# Substitution by substitution: a minibinder for NhaR

NhaR is a transcriptional activator from Gammaproteobacteria. The site considered here combines exposed strands, the loops beside them and a stretch near the C-terminus. Facing it is a 64-residue minibinder.

Target sequence: MRHLNYNHLLYFHSVAREGSVAKAAKVLHLTPQTVSGQIKLLEEAIGEPLFLRVGRGLTLSDTGRVVQTYADEIFSVGTALAQRLQNAGKESLRALRVGIVDSFPKLVACRLLGVTLSDEEPARLSCAEGKLESLLADLSVHKLDLILSDRPVPTRLNVRAYNHVLGSSSMAFFAPNDWAERLSANFPHCLADVPILLPDASSALRRSLDHWFDEMHIVPRVVAEFDDDALMETFGGAGQGVFPAPSVIASDLSRSLQASPIGFISDVTETFIAISPQRRLRHPSVLRIADHARQVLPPLAEATALGGHTKK

Starting binder: MKIYHGGPISKEKLLRKLRRAIREDAEIQYNDDGHLIIIYPDGTFSVFYLSKEDFEKLKKEVEK

The two are predicted to dock like this:
């Protein structure tokens, strides 16, 4: 493979994003013939076609899909550079761009991220929700500064991303206020007699809850399953069932959803992790988030200098 | 089966968890904040706080 021409790659990237040569040419302020010619030069340099004609349309070849993945990354970094250079002449606050995994508790995210909206050093906050894999892709091309996740990223994914543990919370079941006193009196056995809302069956939290139900000899009547934390809580607040949530947000759930804890779920916890492209956190807003997390979230277990508290 | 979180853990129990992690082809990470993270192939994980000095001692014991 010879030296790649980045202008040729730009024209390919534009056509792949726009879906047609004509649209890309308009965006680039070039003729369609010039754009097509530049793409042909790239195809010649690679030795394979990057587009195929399927019916009347253009679709990417297998090689074209590979090239598009890398071109997306290359030109996203270039966009980030241009934006950085535009801001260099001004003392202005840059947006903090945060991805939040769908299963991450949104009230915890609100508490943690809210510190960046304080009057002293405000930052514009931009939040996107999604699956961890999609958010990691965005992190890798600098579309995000940080990800909030309920699970760590393994290094075998071959993504430049580092886990920074923010803290954890015990879990509890919650019910609407008018149910809660009655149910808490017979927790956990009351759970056999009520509709239950749970996380998606494939999640690690769900597996922990299923194990806990087995230990308690409870067969839950699961009426709905959710891959999104906030939706599950919304259904619960509307009276559709009892639902699990971190105990650390109990006051928030009482205020926003009129829901109260009915009992703790022994040995089931949720861990809150910040995922960063940097091994050490350096962004001022991210440092404030991490410092705030240490103040408002319970600390993790200490495995050294034991006081003899654990007997399991 | 219990998922450990929060409470103190004995050295002997942590050694057993590390040996199990190796047997099950789990990934073991240790970050600059003192967190030991064990990630199993099925997606479950454990997190512990551990000083760097103690982690290095445990590594040597597991390698023996």
């Amino acid at each position: 493979m010879r030296h790649l021409n980045y202008n040729h790659l730009l024209y390919f990237h534009s056509v792949a994003r726009e879906g047609s040569v004509a649209k890309a040419a308009k965006v680039l302020h070039l003729t369609p013939q010039t754009v097509s010619g530049q793409i042909k030069l790239l195809e010649e340099a690679i030795g394979e076609p990057l587009f195929l004609r399927v019916g009347r349309g253009l679709t990417l070849s297998d090689t074209g899909r590979v090239v598009q993945t890398y071109a997306d990354e290359i030109f996203s970094v270039g966009t980030a550079l241009a934006q950085r250079l535009q801001n260099a002449g001004k003392e202005s606050l840059r947006a903090l761009r945060v991805g939040i995994v769908d299963s991450f508790p949104k009230l915890v995210a609100c508490r943690l991220l809210g510190v960046t909206l304080s009057d002293e050093e405000p930052a514009r906050l931009s939040c996107a929700e999604g699956k961890l894999e999609s958010l990691l892709a965005d992190l890798s091309v600098h579309k995000l500064d940080l990800i909030l996740s309920d699970r760590p990223v393994p290094t075998r994914l071959n993504v430049r991303a580092y886990n920074h543990v923010l803290g954890s919370s015990s879990m509890a079941f919650f019910a609407p206020n008018d149910w809660a006193e009655r149910l808490s009196a017979n927790f956990p056995h009351c759970l056999a007699d009520v509709p239950i809302l749970l996380p998606d069956a494939s999640s690690a939290l769900r597996r922990s809850l299923d194990h806990w139900f087995d230990e308690m000899h409870i067969v839950p009547r699961v009426v709905a399953e959710f891959d999104d934390d906030a939706l599950m809580e919304t259904f619960g607040g509307a009276g559709q069932g009892v639902f699990p949530a971190p105990s650390v947000i109990a006051s928030d759930l009482s205020r926003s959803l009129q829901a109260s804890p009915i009992g703790f779920i022994s040995d089931v916890t949720e861990t809150f992790i910040a995922i960063s492209p940097q091994r050490r956190l350096r962004h001022p807003s991210v440092l404030r988030i991490a410092d705030h997390a240490r103040q408002v979230l319970p600390p993790l277990a200490e495995a050294t200098a034991l006081g003899g508290h654990t007997k399991k | 089966m219990k998922i450990y979180h929060g409470g103190p853990i004995s050295k002997e129990k942590l050694l057993r968890k590390l040996r199990r992690a190796i047997r099950e082809d789990a990934e073991i990470q240790y970050n600059d904040d003192g967190h030991l993270i064990i990630i199993y192939p099925d997606g479950t994980f454990s997190v512990f706080y551990l000083s760097k000095e103690d982690f290095e001692k445990l590594k040597k014991e597991v390698e023996k």

All structures and binding outcomes below are computed rather than measured.

At the start, the binder's first strand uses E27, Q29 and N31 to hydrogen-bond with target V153, T155 and N163. Binder H35, I37, I39, F45 and V47 cover a largely nonpolar patch that includes target P152, P154 and V165, while binder D32 pairs with target R279 and R280. Each round substitutes binder residues in the baseline, the best design so far.

## Round 1: P8→E and Y49→K

Once P8→E and Y49→K are introduced, binding is expected to increase relative to the starting design. Binder Y49 lies against target E302 and shares backbone hydrogen bonds with A301 and A303, whereas K49 has no lasting contact. Position 8 only grazes the target's tail with either side chain. The binder also shifts, and its I9 leaves target A303. These losses do not explain the gain, but both substitutions enter the baseline.

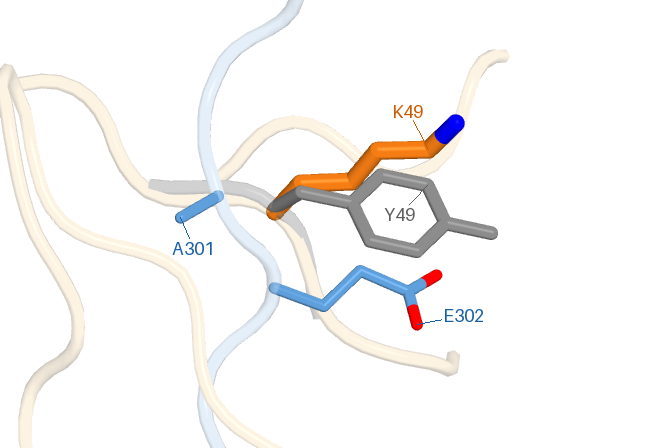
Y49→K near target A301 and E302, with the old side chain in gray, the new one in orange and target residues in blue. The close-ups each come from a single predicted structure, whose polar contacts are dashed; only those that persist from model to model count as bonds in the text.

## Round 2: I3→H and E27→M

With I3→H and E27→M, predicted affinity falls sharply. Binder E27 hydrogen-bonds to both the backbone and side chain of target T155, while methionine merely rests against it. In the shifted pose, binder Q29 loses its bond to target V153, and binder I39 leaves target P154. H3 gains a bond to the backbone of target T269. The broken polar network is the likelier cause, although neither substitution is tested alone. Both are discarded.

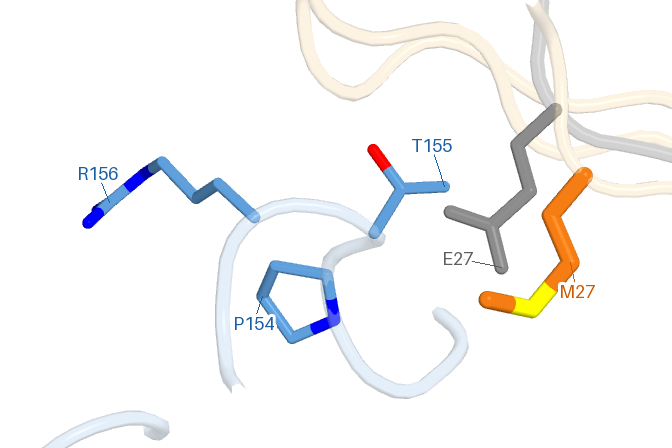
E27→M beside target P154, T155 and R156.

## Round 3: E8→R, D33→E and D42→N

The variant with E8→R, D33→E and D42→N roughly parallels the baseline in modelled binding. R8 reaches target T304, E33 hydrogen-bonds to target H164, and binder G7 and I9 form backbone bonds with target E302. N42, however, lacks the backbone bond that D42 makes with target R207. Gains and losses may cancel, and the baseline stays as it is.

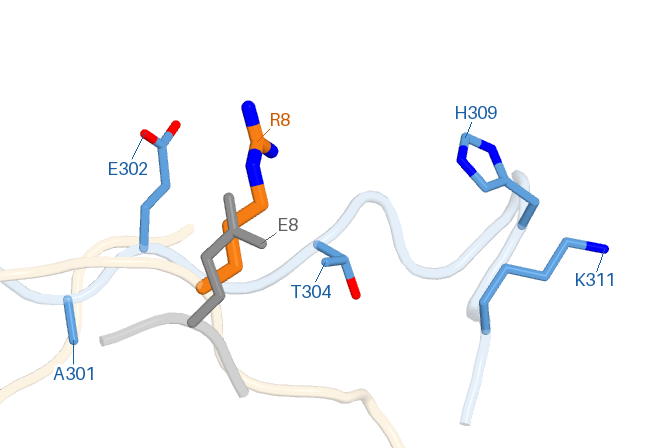
E8→R with target A301, E302, T304, H309 and K311.

## Round 4: I39→V and G43→F

I39→V and G43→F leave the design a weaker predicted binder. I39 spans target P152 and P154, but valine, one carbon shorter, reaches only P152. The large F43 ring just brushes target P154 and A204. Proline rings offer nonpolar surface, so poorer coverage plausibly contributes, though replacing a glycine may also strain the binder. Neither change is kept.

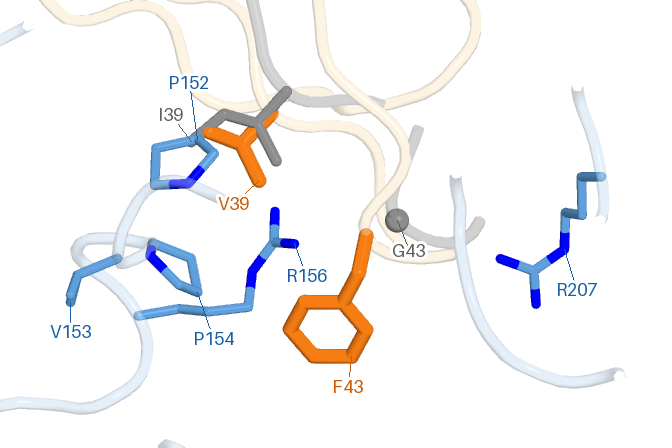
I39→V and G43→F with target P152, V153, P154, R156 and R207.

## Round 5: E27→Q and H35→S

Calculations indicate that E27→Q and H35→S disfavor complex formation. Glutamine has glutamate's shape without its charge, and here it loses the hydrogen bonds to target T155. As in round 2, binder Q29 and I39 release target V153 and P154. The small S35 also gives up most of histidine's contact with target V165. Either loss could matter, and the baseline stands.

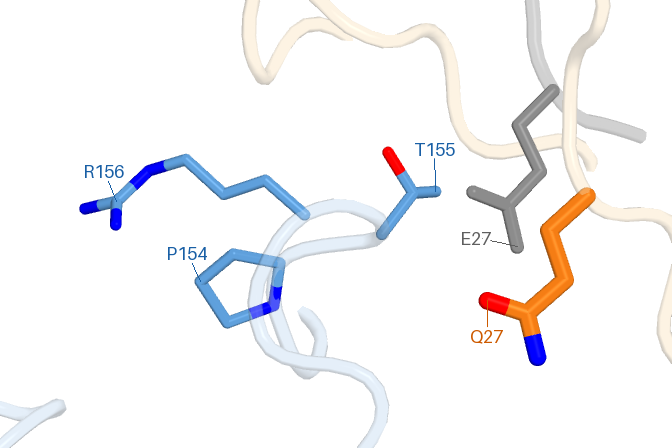
E27→Q beside target P154, T155 and R156.

## Round 6: G6→N

If G6→N is engineered into the binder, NhaR is predicted to find it a tighter partner. Glycine makes no persistent contact, whereas asparagine hydrogen-bonds to target S168 and lies against target T269. This lone substitution earns the credit, probably because its amide gives an idle loop position a polar attachment. N6 is carried forward.

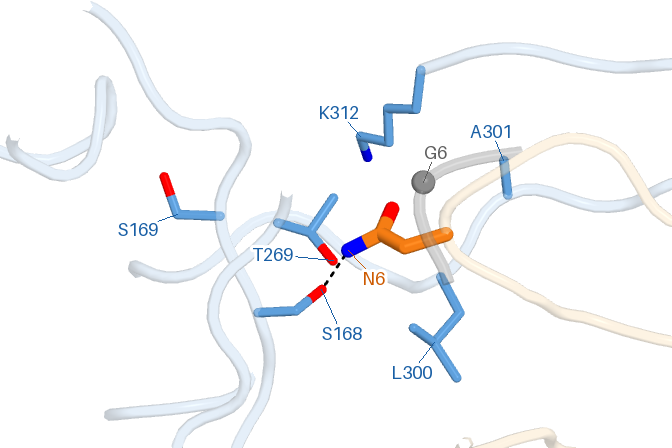
G6→N among target residues including S168, S169 and T269.

## Round 7: E8→Q, D32→E and F45→L

Once E8→Q, D32→E and F45→L are combined, binding is expected to decrease greatly. The F45 ring covers target D150, R151, P152 and T271, and leucine retains only the last two. Binder I37 also slips off target P152 and N163. E32 preserves the salt bridges to target R279 and R280, and Q8 gains contact with target T304 and K311. This suggests that central packing matters more than extra contact with the tail. All three are dropped.

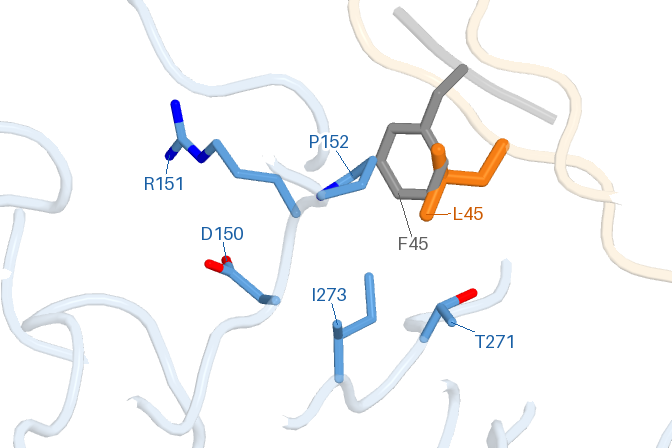
F45→L with target D150, R151, P152, T271 and I273.

## Round 8: E27→R, D42→E and F45→Y

With E27→R, D42→E and F45→Y, computed affinity stays about where it was. R27 keeps a bond to the backbone of target T155 but loses the salt bridge that E27 makes with target R156 in this baseline. Y45 preserves most of the aromatic packing, reaches target I273 and hydrogen-bonds to the backbone of target D150. Position 42 remains peripheral. Tyrosine may offset a cost of reversing the charge, but the effects cannot be separated. The baseline is unchanged.

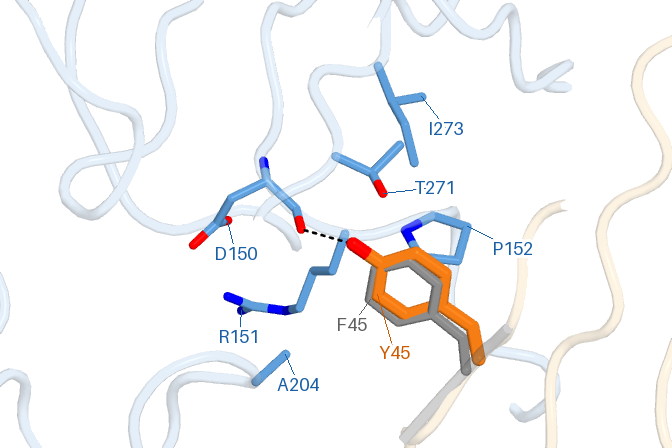
F45→Y with target D150, R151, P152, A204, T271 and I273.

## Round 9: K13→M, I37→R and F45→Y

The variant with K13→M, I37→R and F45→Y underperforms the baseline by a wide margin in predicted binding. It cannot be placed reliably on the target, so there are no new contacts to read. In the baseline, K13 has no stable target contact, and Y45 appears tolerated in round 8. Suspicion therefore falls on R37, which puts a long, charged side chain where isoleucine fits against target P152 and N163. The variant is set aside.

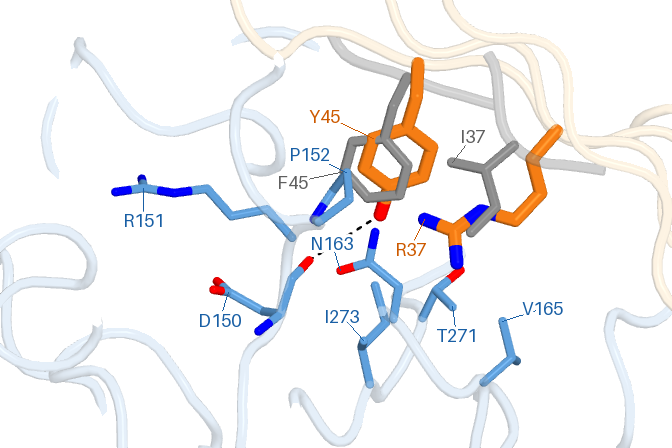
F45→Y and I37→R with target residues including R151, P152, N163 and V165.

## Round 10: I3→Q, S10→A and D42→T

I3→Q, S10→A and D42→T make for a weaker binder in the prediction. Positions 3 and 10 have no sustained contact before or after, and position 42 only skims target R207. As the pose moves, binder E27 loses its salt bridge to target R156, while binder I37 gains target V165. The cost may be indirect, since the substituted residues' own contacts do not explain it. None is retained.

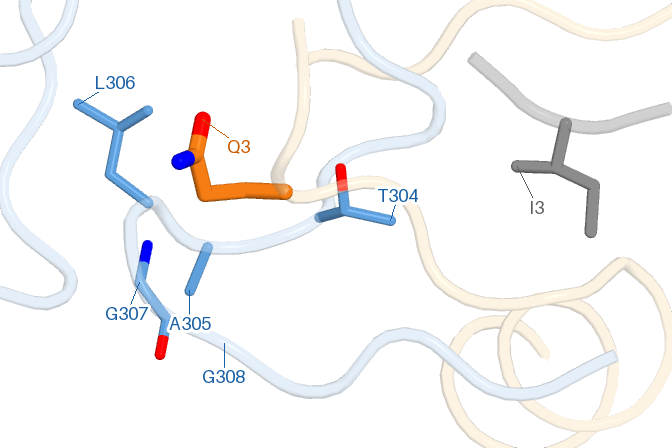
I3→Q near target T304 through G308, with the old binder laid onto the new pose.

## Round 11: E27→D and D33→E

Calculations indicate that E27→D and D33→E favor complex formation. The shorter D27 keeps the hydrogen bonds to target T155 and trades the salt bridge with target R156 for a bond to its backbone. The longer E33 turns a glancing contact with target H164 into packing and a hydrogen bond. Binder Q29 also settles against target T155.

Both substitutions preserve charge, so reach seems to be what matters. E33 makes the same contacts in round 3 without a net gain, which hints at a role for D27 without isolating it. Both join the baseline.

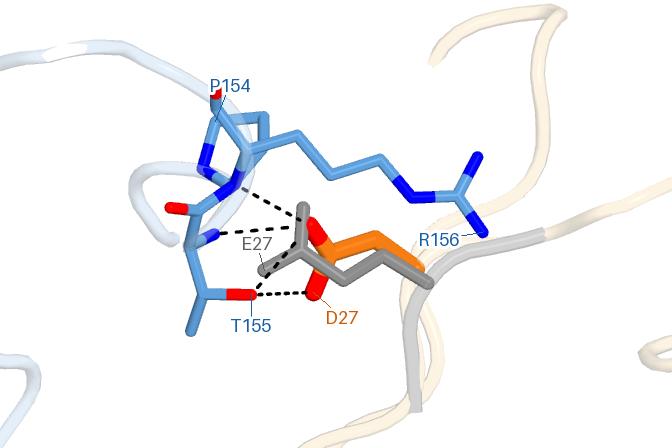
E27→D beside target P154, T155 and R156.

## Round 12: I3→L, E12→K and K49→F

If I3→L, E12→K and K49→F are built in, NhaR is expected to find the binder a looser partner. In the current baseline, binder I3 and H5 form backbone hydrogen bonds with target A303 and A301. Both bonds disappear as the pose shifts, and neither K12 nor F49 engages the target. A weakened hold on the tail may be responsible. The baseline remains.

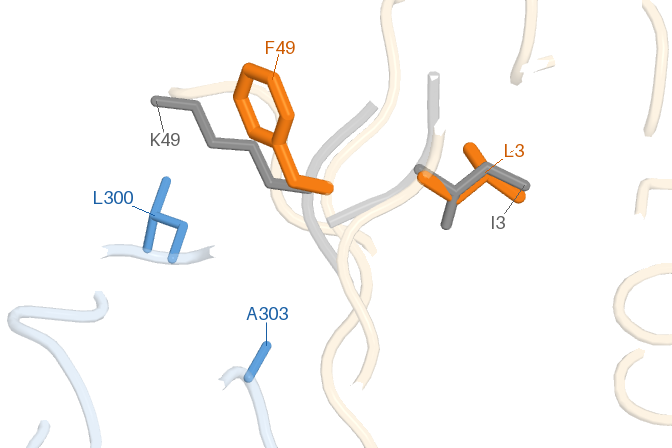
I3→L and K49→F with target L300 and A303.

## Round 13: H5→Q, L14→M and P41→L

Once H5→Q, L14→M and P41→L are made, binding is expected to increase. Q5 gives up histidine's backbone bond with target A301, and binder N6 releases target S168, but binder G7 gains a backbone bond with target L300. M14 has no lasting target contact, and L41 only grazes target R156. The binder's N-terminal loop may now fit the tail better, though the contacts give no clear explanation. All three are carried forward.

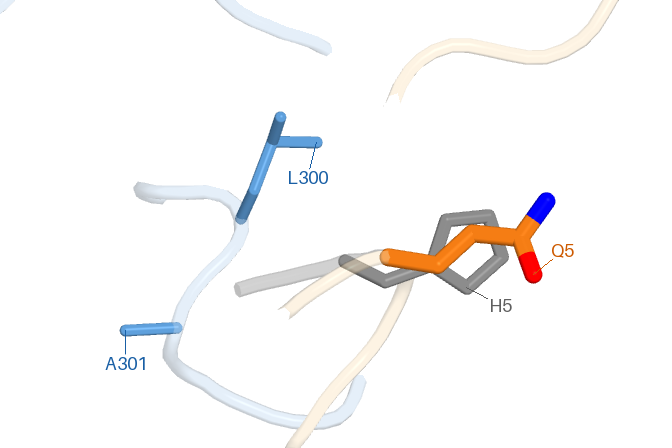
H5→Q near target L300 and A301.

## Round 14: N6→S

With N6→S, predicted affinity falls. By now, N6 lies against target A303 and T304 and hydrogen-bonds to both the backbone and side chain of T304. Serine makes only faint contacts, and binder Y4 and G7 both lose their hold on target L300. Serine seems too short to secure this loop, consistent with asparagine's advantage over glycine in round 6. N6 stays.

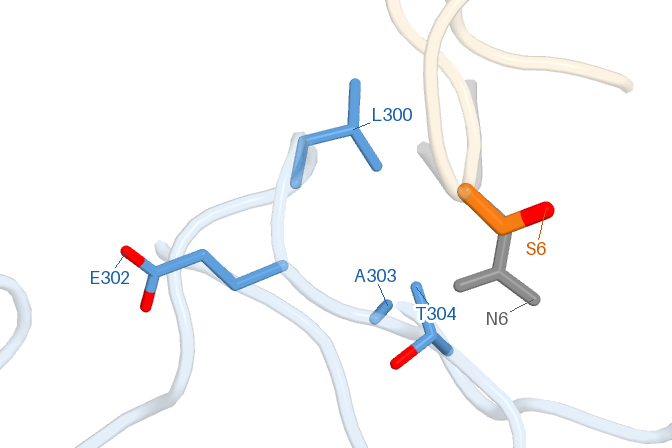
N6→S with target L300, E302, A303 and T304.

## Round 15: Q5→I, N31→Y and E33→Q

In modelled binding, the variant with Q5→I, N31→Y and E33→Q falls far short of the baseline. Y31 lies against target Y162 and N163, but its hydrogen bond goes to the side chain of N163, whereas N31 bonds to the backbone. Q33 loses target H164, and binder D27 loses its bond to the backbone of target R156. Position 5 remains marginal. Added bulk at 31, lost charge at 33 or both may upset the polar contacts. None is adopted.

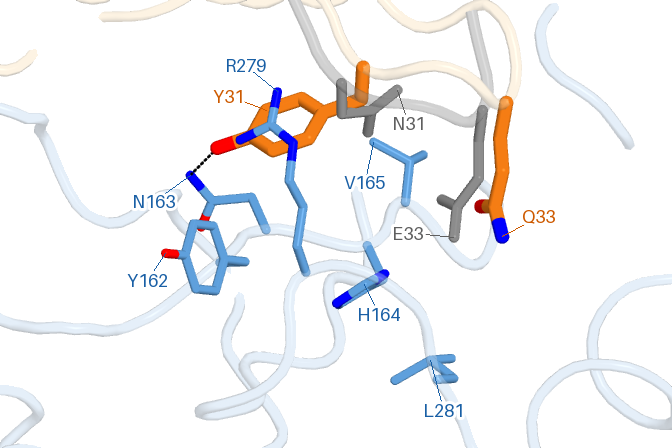
N31→Y and E33→Q with target Y162 through V165, R279 and L281.

## Round 16: E8→P and K57→E

E8→P and K57→E leave the design an about equally good predicted binder. Neither position has a steady partner on the target before or after. Restoring proline at no apparent cost hints that Y49→K mattered more in round 1, though the background has since changed. The baseline is kept.

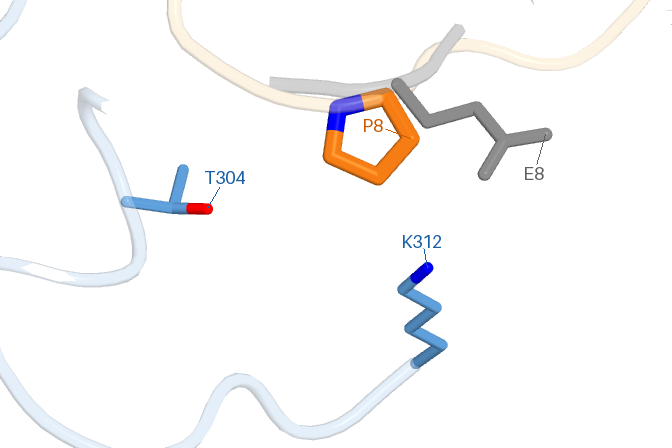
E8→P with target T304 and K312.

## What the predictions favor

The best design is the one from round 13, predicted to bind far better than the start and with a confidently modelled interface. It carries H5→Q, G6→N, P8→E, L14→M, E27→D, D33→E, P41→L and Y49→K.

Final binder: MKIYQNGEISKEKMLRKLRRAIREDADIQYNDEGHLIIIYLDGTFSVFKLSKEDFEKLKKEVEK

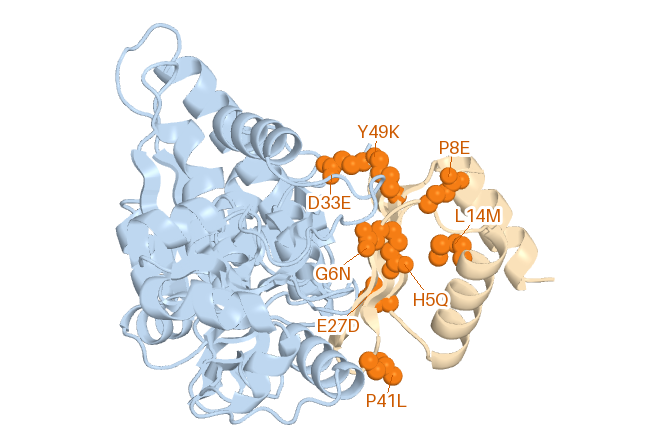
The final complex, with the target in pale blue, the binder in pale orange and side chains that differ from the start as orange spheres.

The predictions favor a largely nonpolar center, with binder I37 and I39 over the target's P152–P154 loop and binder H35 and V47 against target V165. Binder position 45 suits an aromatic ring across target R151, P152 and T271.

Around that center, they favor polar side chains of suitable reach. Binder D27 holds target T155 and R156, binder Q29 and N31 bond to target V153 and N163, an acid at binder position 32 meets target R279 and R280, and binder E33 reaches target H164. Asparagine at binder position 6, which ends up against the target's tail, is the only preference supported by single substitutions.

The things to avoid are inferred from combined changes: smaller side chains at binder positions 35, 39 and 45, arginine at 37, methionine or glutamine at 27, and a bulky residue at 31 together with an uncharged one at 33. Extra contacts with the tail are not predicted to rescue a design whose central packing has loosened.